Substitutions in an antibody Fv modelled against Staphylococcus aureus 30S ribosomal protein S2

The site on 30S ribosomal protein S2 posed a mixed chemical problem. A glycine-rich N-terminal loop offered exposed backbone, while the adjoining helices placed acidic side chains beside hydrophobic ones, so an antibody had to accommodate both within a small area. All structures, and all gains, losses and neutral effects described here, were computed rather than measured.

Target sequence: MAQSSGFQGLAGPRGAPDDLKKLTGVSGAIEKKFNDLGIFHYWQLAELNHDTAHQIGEEVGLPSRADGWVAQAKAMTAEAE

Starting Fv: VH: EVQLQQSGAELVRPGALVKLSCKASGFSISRAYIHWVKQRPEQGLEWIGRIYLRLGITIYDPKFQGKASITADTSSNTAYLQLSSLTSEDTAVYYCARSGDVIDYRVMDYWGQGTSVTVSS VL: DIQMTQSPASLSVSVGETVTITCRASENINKDLAWYQQKQGKSPQLLVYAASKLGDGVPSRFSGSGSGTQYSLKINSLQSEDFGNYYCQHTKQFKPPTFGGGTKLEIK

Predicted starting complex, target first:
């Protein structure tokens, strides 16, 4: 039967997009690839489980330490509270 | 060559649910984006959303959040559109369309033949 | 959302004529624009992408042009198979793609 990753991106940012380049290893080129997948905000990255984060990291060309940049995104999300 | 074969016409009642299919041949949907587009005579073409099948990532137009659910099954090379809580506003022809890495991923270079959905009381 | 305004809504012309259909975007879309043809009872087909690049197998009598907010599709020496509906679509990042309202091209 049909499978989905369970991840839903956004058609555009909700308000001003976050600067994903503040995450270690995220260049402008990688940020563009995140944006093409519908990822604009730290909270979207903070929600990823390990397997989904790894798959997305591989897709955008980010170093394979997915837990590192997810943890950074969680910290960035907590600071905004 | 590249083809998108859509499932047959649907006649359904308000409040019901329908699941439309879009079978690809001539390419693997695991490396493609599959879009769904709604067409009504008075409203023209409306983009519903897309799925990037390699990762199973979906993106929807906010107008279709909660109405539409896009999925895919790479083993059968098929994408699906599920429409829930049907009303007369959902009566339309629904198209699937491909985009890929040869052309901008938002440019729909091949389209299915369309599936007519009629919601009647 | 980016609003796409097409004109004319319909056009009655004869085979052999040259027609121009226009599409205006509510903001700069930087040539991120596609044109589609939909013949009666058929699905849309890609004609032009990136404002001016022809899709595969599209006859050279079709051409696209424009920049910023203003774009055009030109059909030289109209053929009988060219009658139908034409739609523009923006492909700009960060916004859901939206379509123009369409132009119905009819035989005179």
């Amino acid at each position: 039967m049909a499978q989905s990753s369970g991840f839903q991106g956004l058609a555009g940012p909700r308000g001003a997009p976050d600067d994903l380049k503040k995450l270690t290893g995220v260049s402008g080129a990688i940020e563009k690839k995140f944006n093409d997948l519908g990822i604009f905000h730290y909270w979207q990255l903070a929600e990823l489980n390990h397997d989904t984060a790894h798959q997305i990291g591989e897709e955008v060309g980010l170093p394979s330490r997915a837990d590192g940049w997810v943890a950074q995104a969680k910290a960035m999300t907590a600071e905004a509270e | 060559e590249v083809q998108l074969q859509q499932s047959g016409a649907e006649l359904v009642r308000p409040g019901a649910l329908v699941k439309l299919s879009c079978k690809a041949s001539g390419f693997s949907i695991s490396r493609a984006y599959i879009h769904w587009v709604k067409q009504r005579p008075e409203q023209g073409l409306e983009w519903i959303g897309r799925i990037y099948l390699r990762l199973g990532i979906t993106i929807y137009d906010p107008k279709f959040q909660g109405k539409a659910s896009i999925t895919a099954d790479t083993s059968s090379n098929t994408a699906y559109l599920q429409l829930s809580s049907l009303t007369s506003e959902d009566t339309a022809v629904y198209y699937c369309a491909r985009s890929g890495d040869v052309i901008d991923y938002r440019v729909m270079d091949y389209w299915g033949q369309g599936t007519s959905v009629t919601v009647s009381s | 959302d980016i609003q796409m305004t097409q004109s004319p809504a319909s056009l009655s012309v004869s085979v052999g004529e040259t027609v121009t259909i226009t599409c205006r975007a509510s903001e700069n879309i930087n040539k991120d624009l596609a044109w589609y043809q939909q013949k009666q009872g058929k699905s849309p087909q890609l004609l032009v992408y990136a404002a001016s690049k022809l899709g595969d197998g599209v006859p050279s009598r079709f051409s696209g042009s424009g920049s910023g907010t203003q774009y055009s599709l030109k059909i030289n020496s109209l053929q009988s198979e060219d009658f139908g509906n034409y739609y523009c679509q923006h492909t700009k990042q960060f916004k859901p793609p939206t379509f123009g309202g369409g132009t119905k091209l009819e035989i005179k």

Binder residues are marked HC (heavy chain) or LC (light chain) and numbered sequentially along each chain; unmarked residues belong to the target. In the starting model, HC Thr58 paired with the backbone of Phe7 and Gly9, and neighbouring CDR-H2 side chains reached Leu37, Ile56 and Glu59. CDR-H3 and CDR-L3 met around Asp36.

The first mutant carried LC p.Gln93Pro, replacing a CDR-L3 glutamine that hydrogen-bonded to Asp36. According to the prediction, it bound better than the starting design, and the substitution was carried forward. The proline made no persistent target contact, and HC Leu55 lost touch with Leu37. The contacts therefore did not explain the gain, although proline may have stiffened the loop in a useful shape.

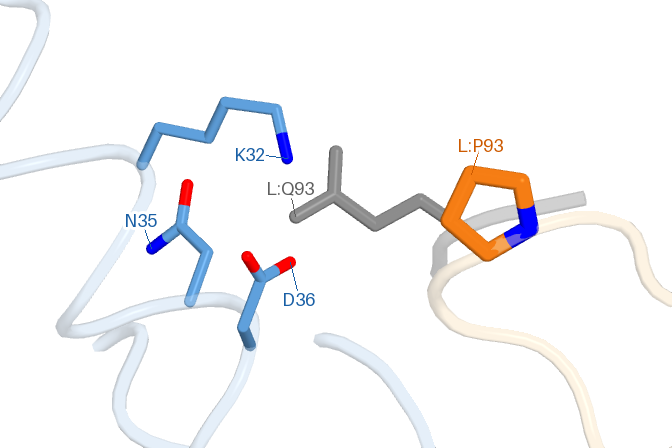
LC p.Gln93Pro near Lys32, Asn35 and Asp36, with the old side chain in gray, the new one in orange and target residues in blue. The close-ups each come from a single predicted structure, whose polar contacts are dashed; the text follows the consensus of the predictions, so the two can differ.

HC p.Gly56Asn added a side chain in CDR-H2, where glycine had only grazed Ser5, Gly6 and Phe7. Set against the best design so far, this mutant was a far weaker predicted binder. The asparagine lay against Gly6 and formed a backbone hydrogen bond with Phe7, but the binder moved on the target. HC Ile57 lost Ile56, and HC Thr71 and HC Ala72 lost Ser4 and Gln3, respectively. In this background, the repositioning may have cost more than the new contacts returned.

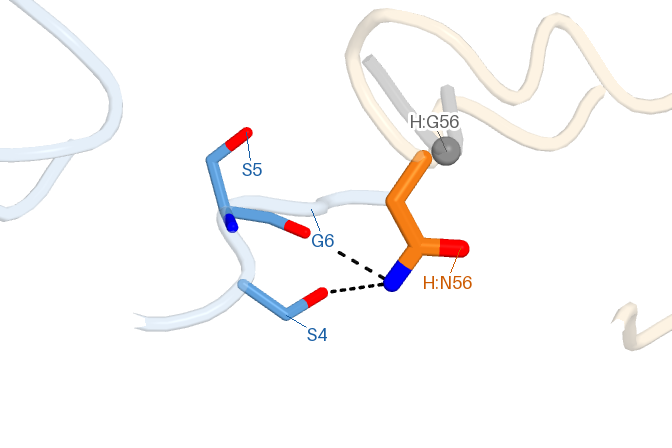
HC p.Gly56Asn beside Ser4, Ser5 and Gly6.

HC p.Tyr105Arg replaced a CDR-H3 tyrosine that both rested against Asp36 and hydrogen-bonded to it. The substitution was expected to lower affinity. Arginine formed a salt bridge with Asp36, but the ring's packing disappeared, as did the HC Thr71 and HC Ala72 contacts. A flexible charged side chain, costly to desolvate, was probably a poor exchange for a ring that combined shape and polarity.

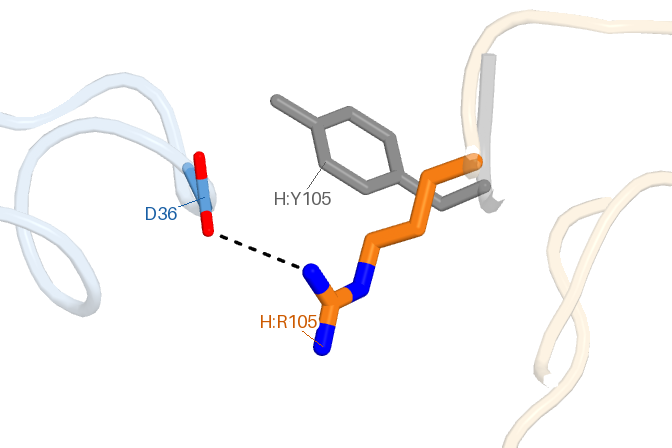
HC p.Tyr105Arg with Asp36.

HC p.Ile57Lys altered the CDR-H2 residue that nestled among Phe7, Leu37 and Ile56. Here, predicted binding deteriorated sharply. The mutant could not be placed reliably on the target, so no new contacts could be assigned. A charged amine was presumably unwelcome in this hydrophobic cluster.

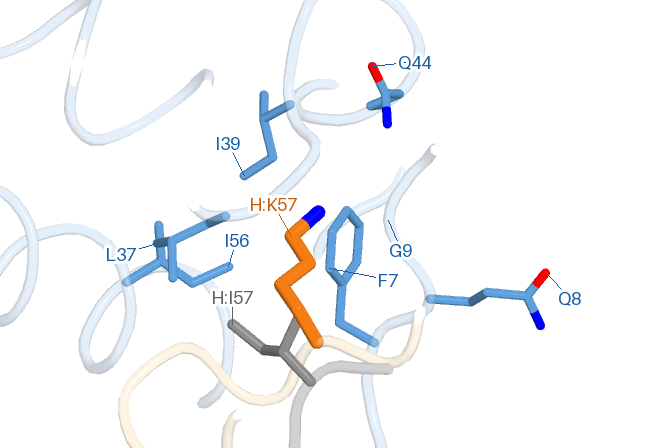
HC p.Ile57Lys, laid onto the earlier design's pose, near Phe7, Leu37 and Ile56.

HC p.Ile57Val shortened the same isoleucine by one carbon at its contact with Phe7, Leu37 and Ile56. The computed outcome, relative to the best design so far, was a large loss. Valine kept only Phe7, the binder settled differently, and the HC Thr71 and HC Ala72 contacts were lost. Hydrophobicity alone thus seemed insufficient: the side chain apparently needed enough reach to join the target's loop to its helices.

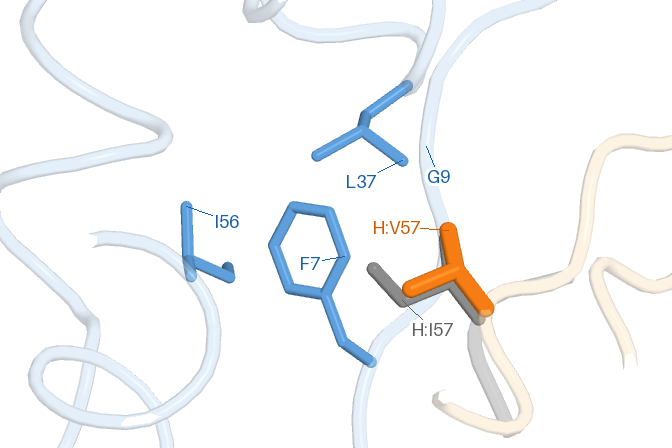
HC p.Ile57Val with Phe7, Gly9, Leu37 and Ile56.

HC p.Tyr52Trp enlarged a CDR-H2 ring that lay against Leu37 and Glu59 and hydrogen-bonded to the latter. It rendered the Fv much less potent at binding in the prediction. Tryptophan still touched both residues but made no hydrogen bond, while HC Leu55 lost Glu59 and HC Ile57 lost Ile56. The likely causes were the missing hydroxyl and a bulkier ring that disturbed its neighbours.

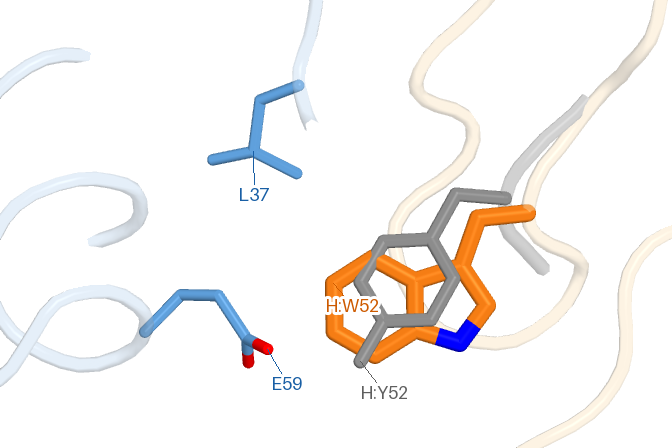
HC p.Tyr52Trp with Leu37 and Glu59.

The next mutant combined HC p.Gly56Lys, HC p.Ile59Val and LC p.Phe94Leu. The glycine had skimmed Ser5 to Phe7, the isoleucine had covered Gly9 to Ala11, and the phenylalanine had leaned on Asn35 and Phe40. According to the prediction, it bound about as well as the best design so far, which was retained. Valine and leucine preserved their predecessors' contacts, while lysine touched Ser5 and hydrogen-bonded to Ser4 and the Gly6 backbone. Among backbone interactions, HC Arg50 gained a bond to Asp36, HC Ala72 switched from Gln3 to Ser4, and LC Lys95 lost Ala11. Gains and losses may have cancelled, but individual effects could not be separated.

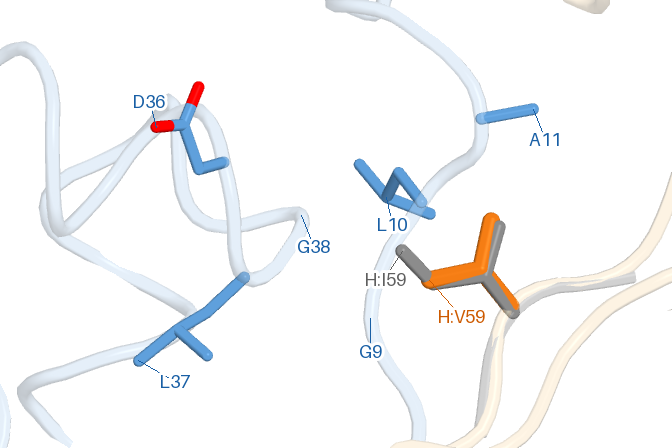
HC p.Ile59Val near Gly9, Leu10, Ala11 and Leu37.

HC p.Tyr33Leu, HC p.Tyr52Gly and HC p.Leu55Pro were introduced together. HC Tyr33 in CDR-H1 had only brushed Asp36 and Leu37, HC Tyr52 had engaged Leu37 and Glu59, and HC Leu55 had rested on Gln55 and Glu59. Set against the best design so far, this mutant was a far weaker predicted binder. No dependable model of the complex emerged. Stripping side-chain bulk from the helix-facing surface and constraining CDR-H2 with proline could each have contributed.

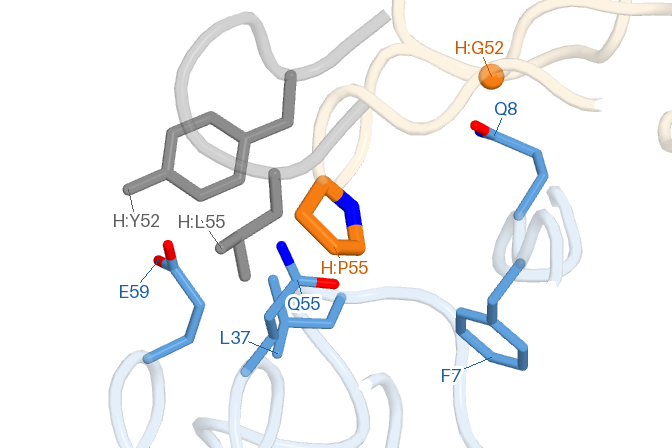
HC p.Leu55Pro and HC p.Tyr52Gly near Leu37, Gln55 and Glu59.

HC p.Tyr52His, HC p.Ile59Tyr and LC p.Phe94Asp changed the residues facing Leu37 and Glu59, Gly9 to Ala11, and Asn35 and Phe40, respectively. Together they were expected to lower affinity greatly. The binding arrangement was again uncertain. Histidine may have fallen short of Glu59, tyrosine may have crowded the target loop, and aspartate put a negative charge near Asp36, but none was tested alone.

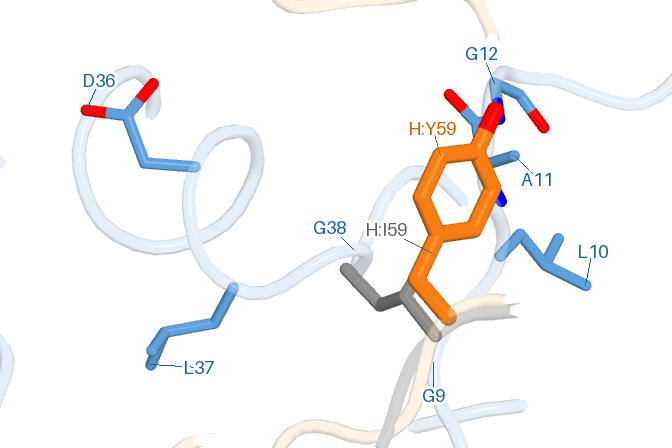
HC p.Ile59Tyr, laid onto the earlier design's pose, near Gly9, Leu10, Ala11 and Leu37.

LC p.Phe94Tyr added a hydroxyl to the CDR-L3 ring that contacted Asn35 and Phe40. Predicted binding improved, and this mutant became the best design so far. Tyrosine kept both contacts and also touched and hydrogen-bonded to Asp36, although the backbone bond between HC Ala72 and Gln3 was lost. The hydroxyl probably gave the carboxylate an additional partner without sacrificing aromatic packing.

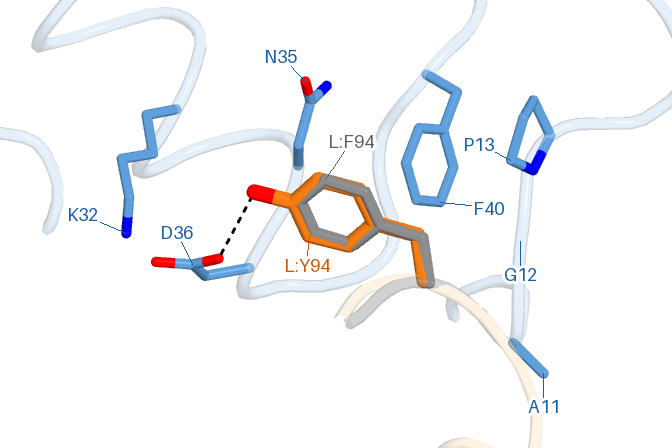
LC p.Phe94Tyr with Asn35, Asp36 and Phe40.

HC p.Ala32Phe enlarged a CDR-H1 residue that had no lasting contact with the target. Compared with the best design so far, the computed outcome was a loss. Phenylalanine did not engage the target either, although HC Leu55 gained Leu37 and HC Gly56 gained a backbone bond with Phe7. These contacts did not account for the result; the ring may have perturbed the antibody's own loops.

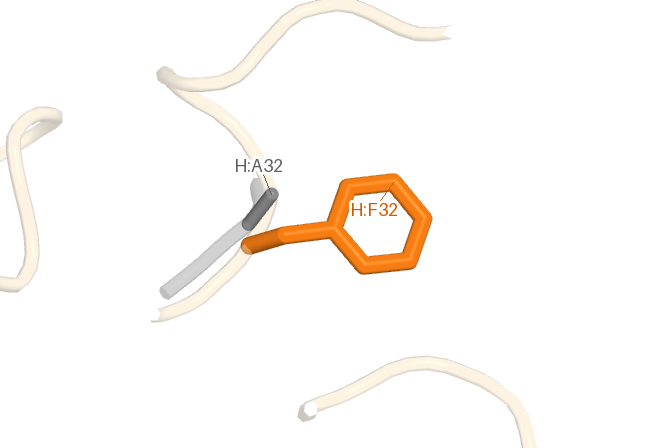
HC p.Ala32Phe, with no target residue close enough to be drawn.

HC p.Asp101Lys reversed the charge of a CDR-H3 residue that did not regularly touch the target. It rendered the Fv neither more nor less potent at binding in the prediction, and was not adopted at this step. The lysine likewise found no stable partner, suggesting that a positive charge in the vicinity of Glu59 was not enough by itself.

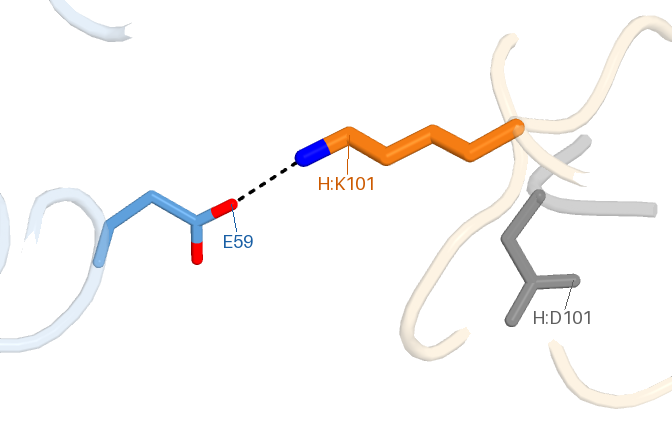
HC p.Asp101Lys and Glu59.

Another mutant combined HC p.Tyr33Trp, HC p.Gly56Asn and LC p.Lys95Ser. The tyrosine had lightly touched Leu37, the glycine had grazed Ser5 to Phe7, and the lysine had formed a backbone bond with Ala11. According to the prediction, it bound no differently from the best design so far, which was kept. Tryptophan settled against Leu37, asparagine again engaged Gly6 and Phe7, serine preserved the backbone bond, and HC Ile59 lost Leu10. Because HC p.Gly56Asn had been so damaging earlier, its cost appeared to depend on the background or to be offset by the accompanying substitutions.

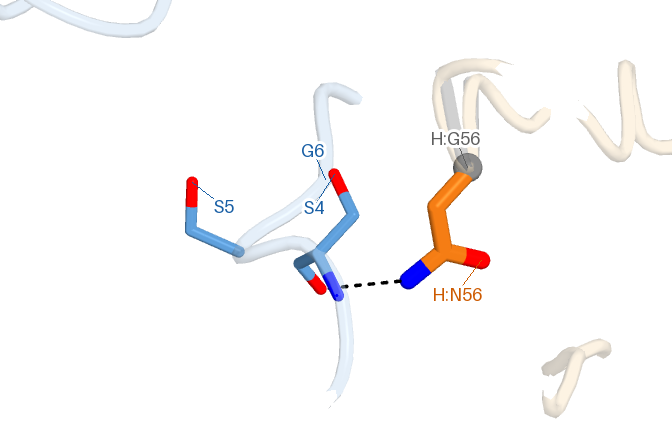
HC p.Gly56Asn with Ser4, Ser5 and Gly6.

HC p.Ile57Asn placed an amide where isoleucine now contacted Phe7 and Leu37. Set against the best design so far, this mutant was a far weaker predicted binder. Its position on the target could not be established with confidence. Together with the lysine and valine results, this suggested that the cluster required both nonpolar character and sufficient length.

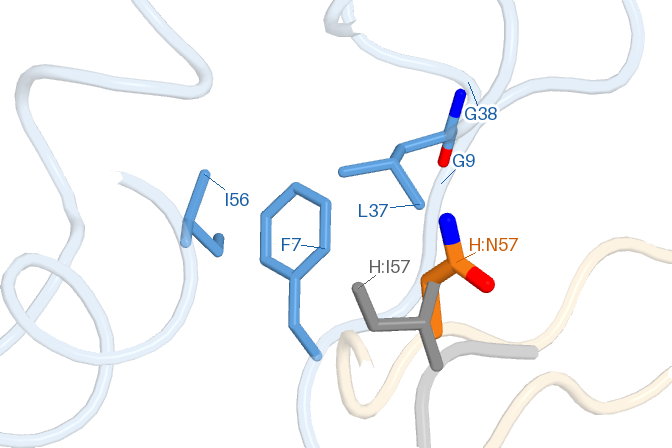
HC p.Ile57Asn, laid onto the earlier design's pose, near Phe7, Leu37 and Ile56.

HC p.Gly100Asp and HC p.Asp101Lys in CDR-H3 were combined with LC p.Asn30Asp in CDR-L1, all at positions without a persistent target contact. The combination was expected to raise affinity and was carried forward. HC Lys101 now formed a salt bridge with Glu59, and framework residue HC Asp73 touched Met1, while neither new aspartate engaged the target. Since the lysine alone had been neutral, one or both aspartates seemed necessary, perhaps because HC Asp100 helped to orient it.

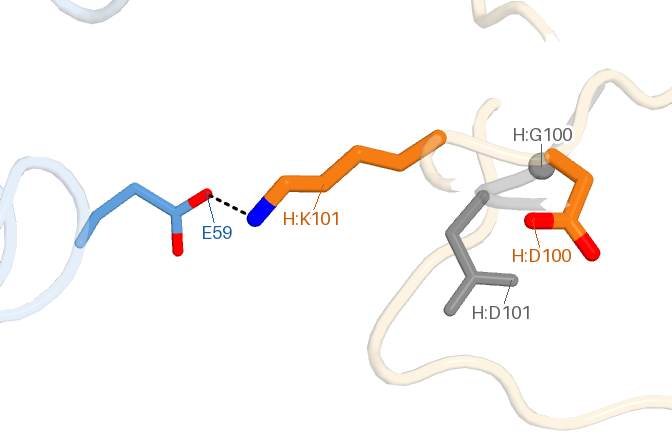
HC p.Asp101Lys and HC p.Gly100Asp with Glu59.

This mutant was the best design overall. It carried HC p.Gly100Asp, HC p.Asp101Lys, LC p.Asn30Asp, LC p.Gln93Pro and LC p.Phe94Tyr, had a confidently modelled interface, and was predicted to bind far better than the starting Fv.

Final Fv: VH: EVQLQQSGAELVRPGALVKLSCKASGFSISRAYIHWVKQRPEQGLEWIGRIYLRLGITIYDPKFQGKASITADTSSNTAYLQLSSLTSEDTAVYYCARSDKVIDYRVMDYWGQGTSVTVSS VL: DIQMTQSPASLSVSVGETVTITCRASENIDKDLAWYQQKQGKSPQLLVYAASKLGDGVPSRFSGSGSGTQYSLKINSLQSEDFGNYYCQHTKPYKPPTFGGGTKLEIK

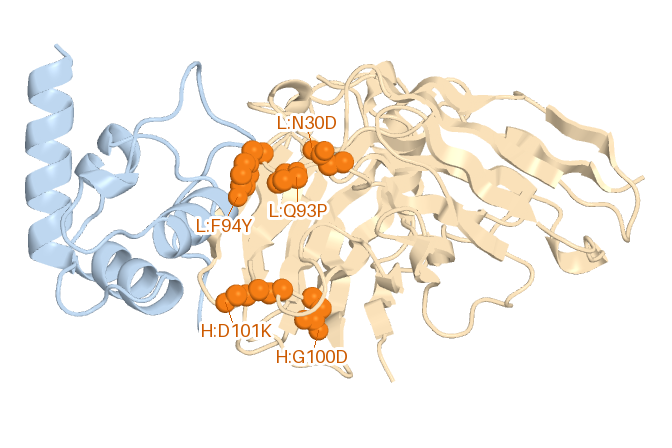
The final complex, with the target in pale blue, the binder in pale orange and side chains that differ from the start as orange spheres.

Overall, the predictions favored a full-length nonpolar side chain, isoleucine at HC 57, against Phe7, Leu37 and Ile56. Beside it, HC Thr58 paired with the target backbone and HC Ile59 covered Gly9 to Ala11, contacts that stayed in place from the starting model to the final one. At the acidic residues, the predictions favored tyrosines that could both pack and hydrogen-bond: HC Tyr52 at Glu59, and HC Tyr105 and LC Tyr94 at Asp36. Salt bridges to Glu59 from HC Arg54 and HC Lys101 supplemented these, the latter only in the mutant with the two added aspartates. Proline was preferred to glutamine at LC 93 despite making no steady contact. The changes to avoid were shorter or polar residues at HC 57, tryptophan at HC 52, arginine at HC 105 and phenylalanine at HC 32, while side chains added at HC 56 were at best part of neutral combinations.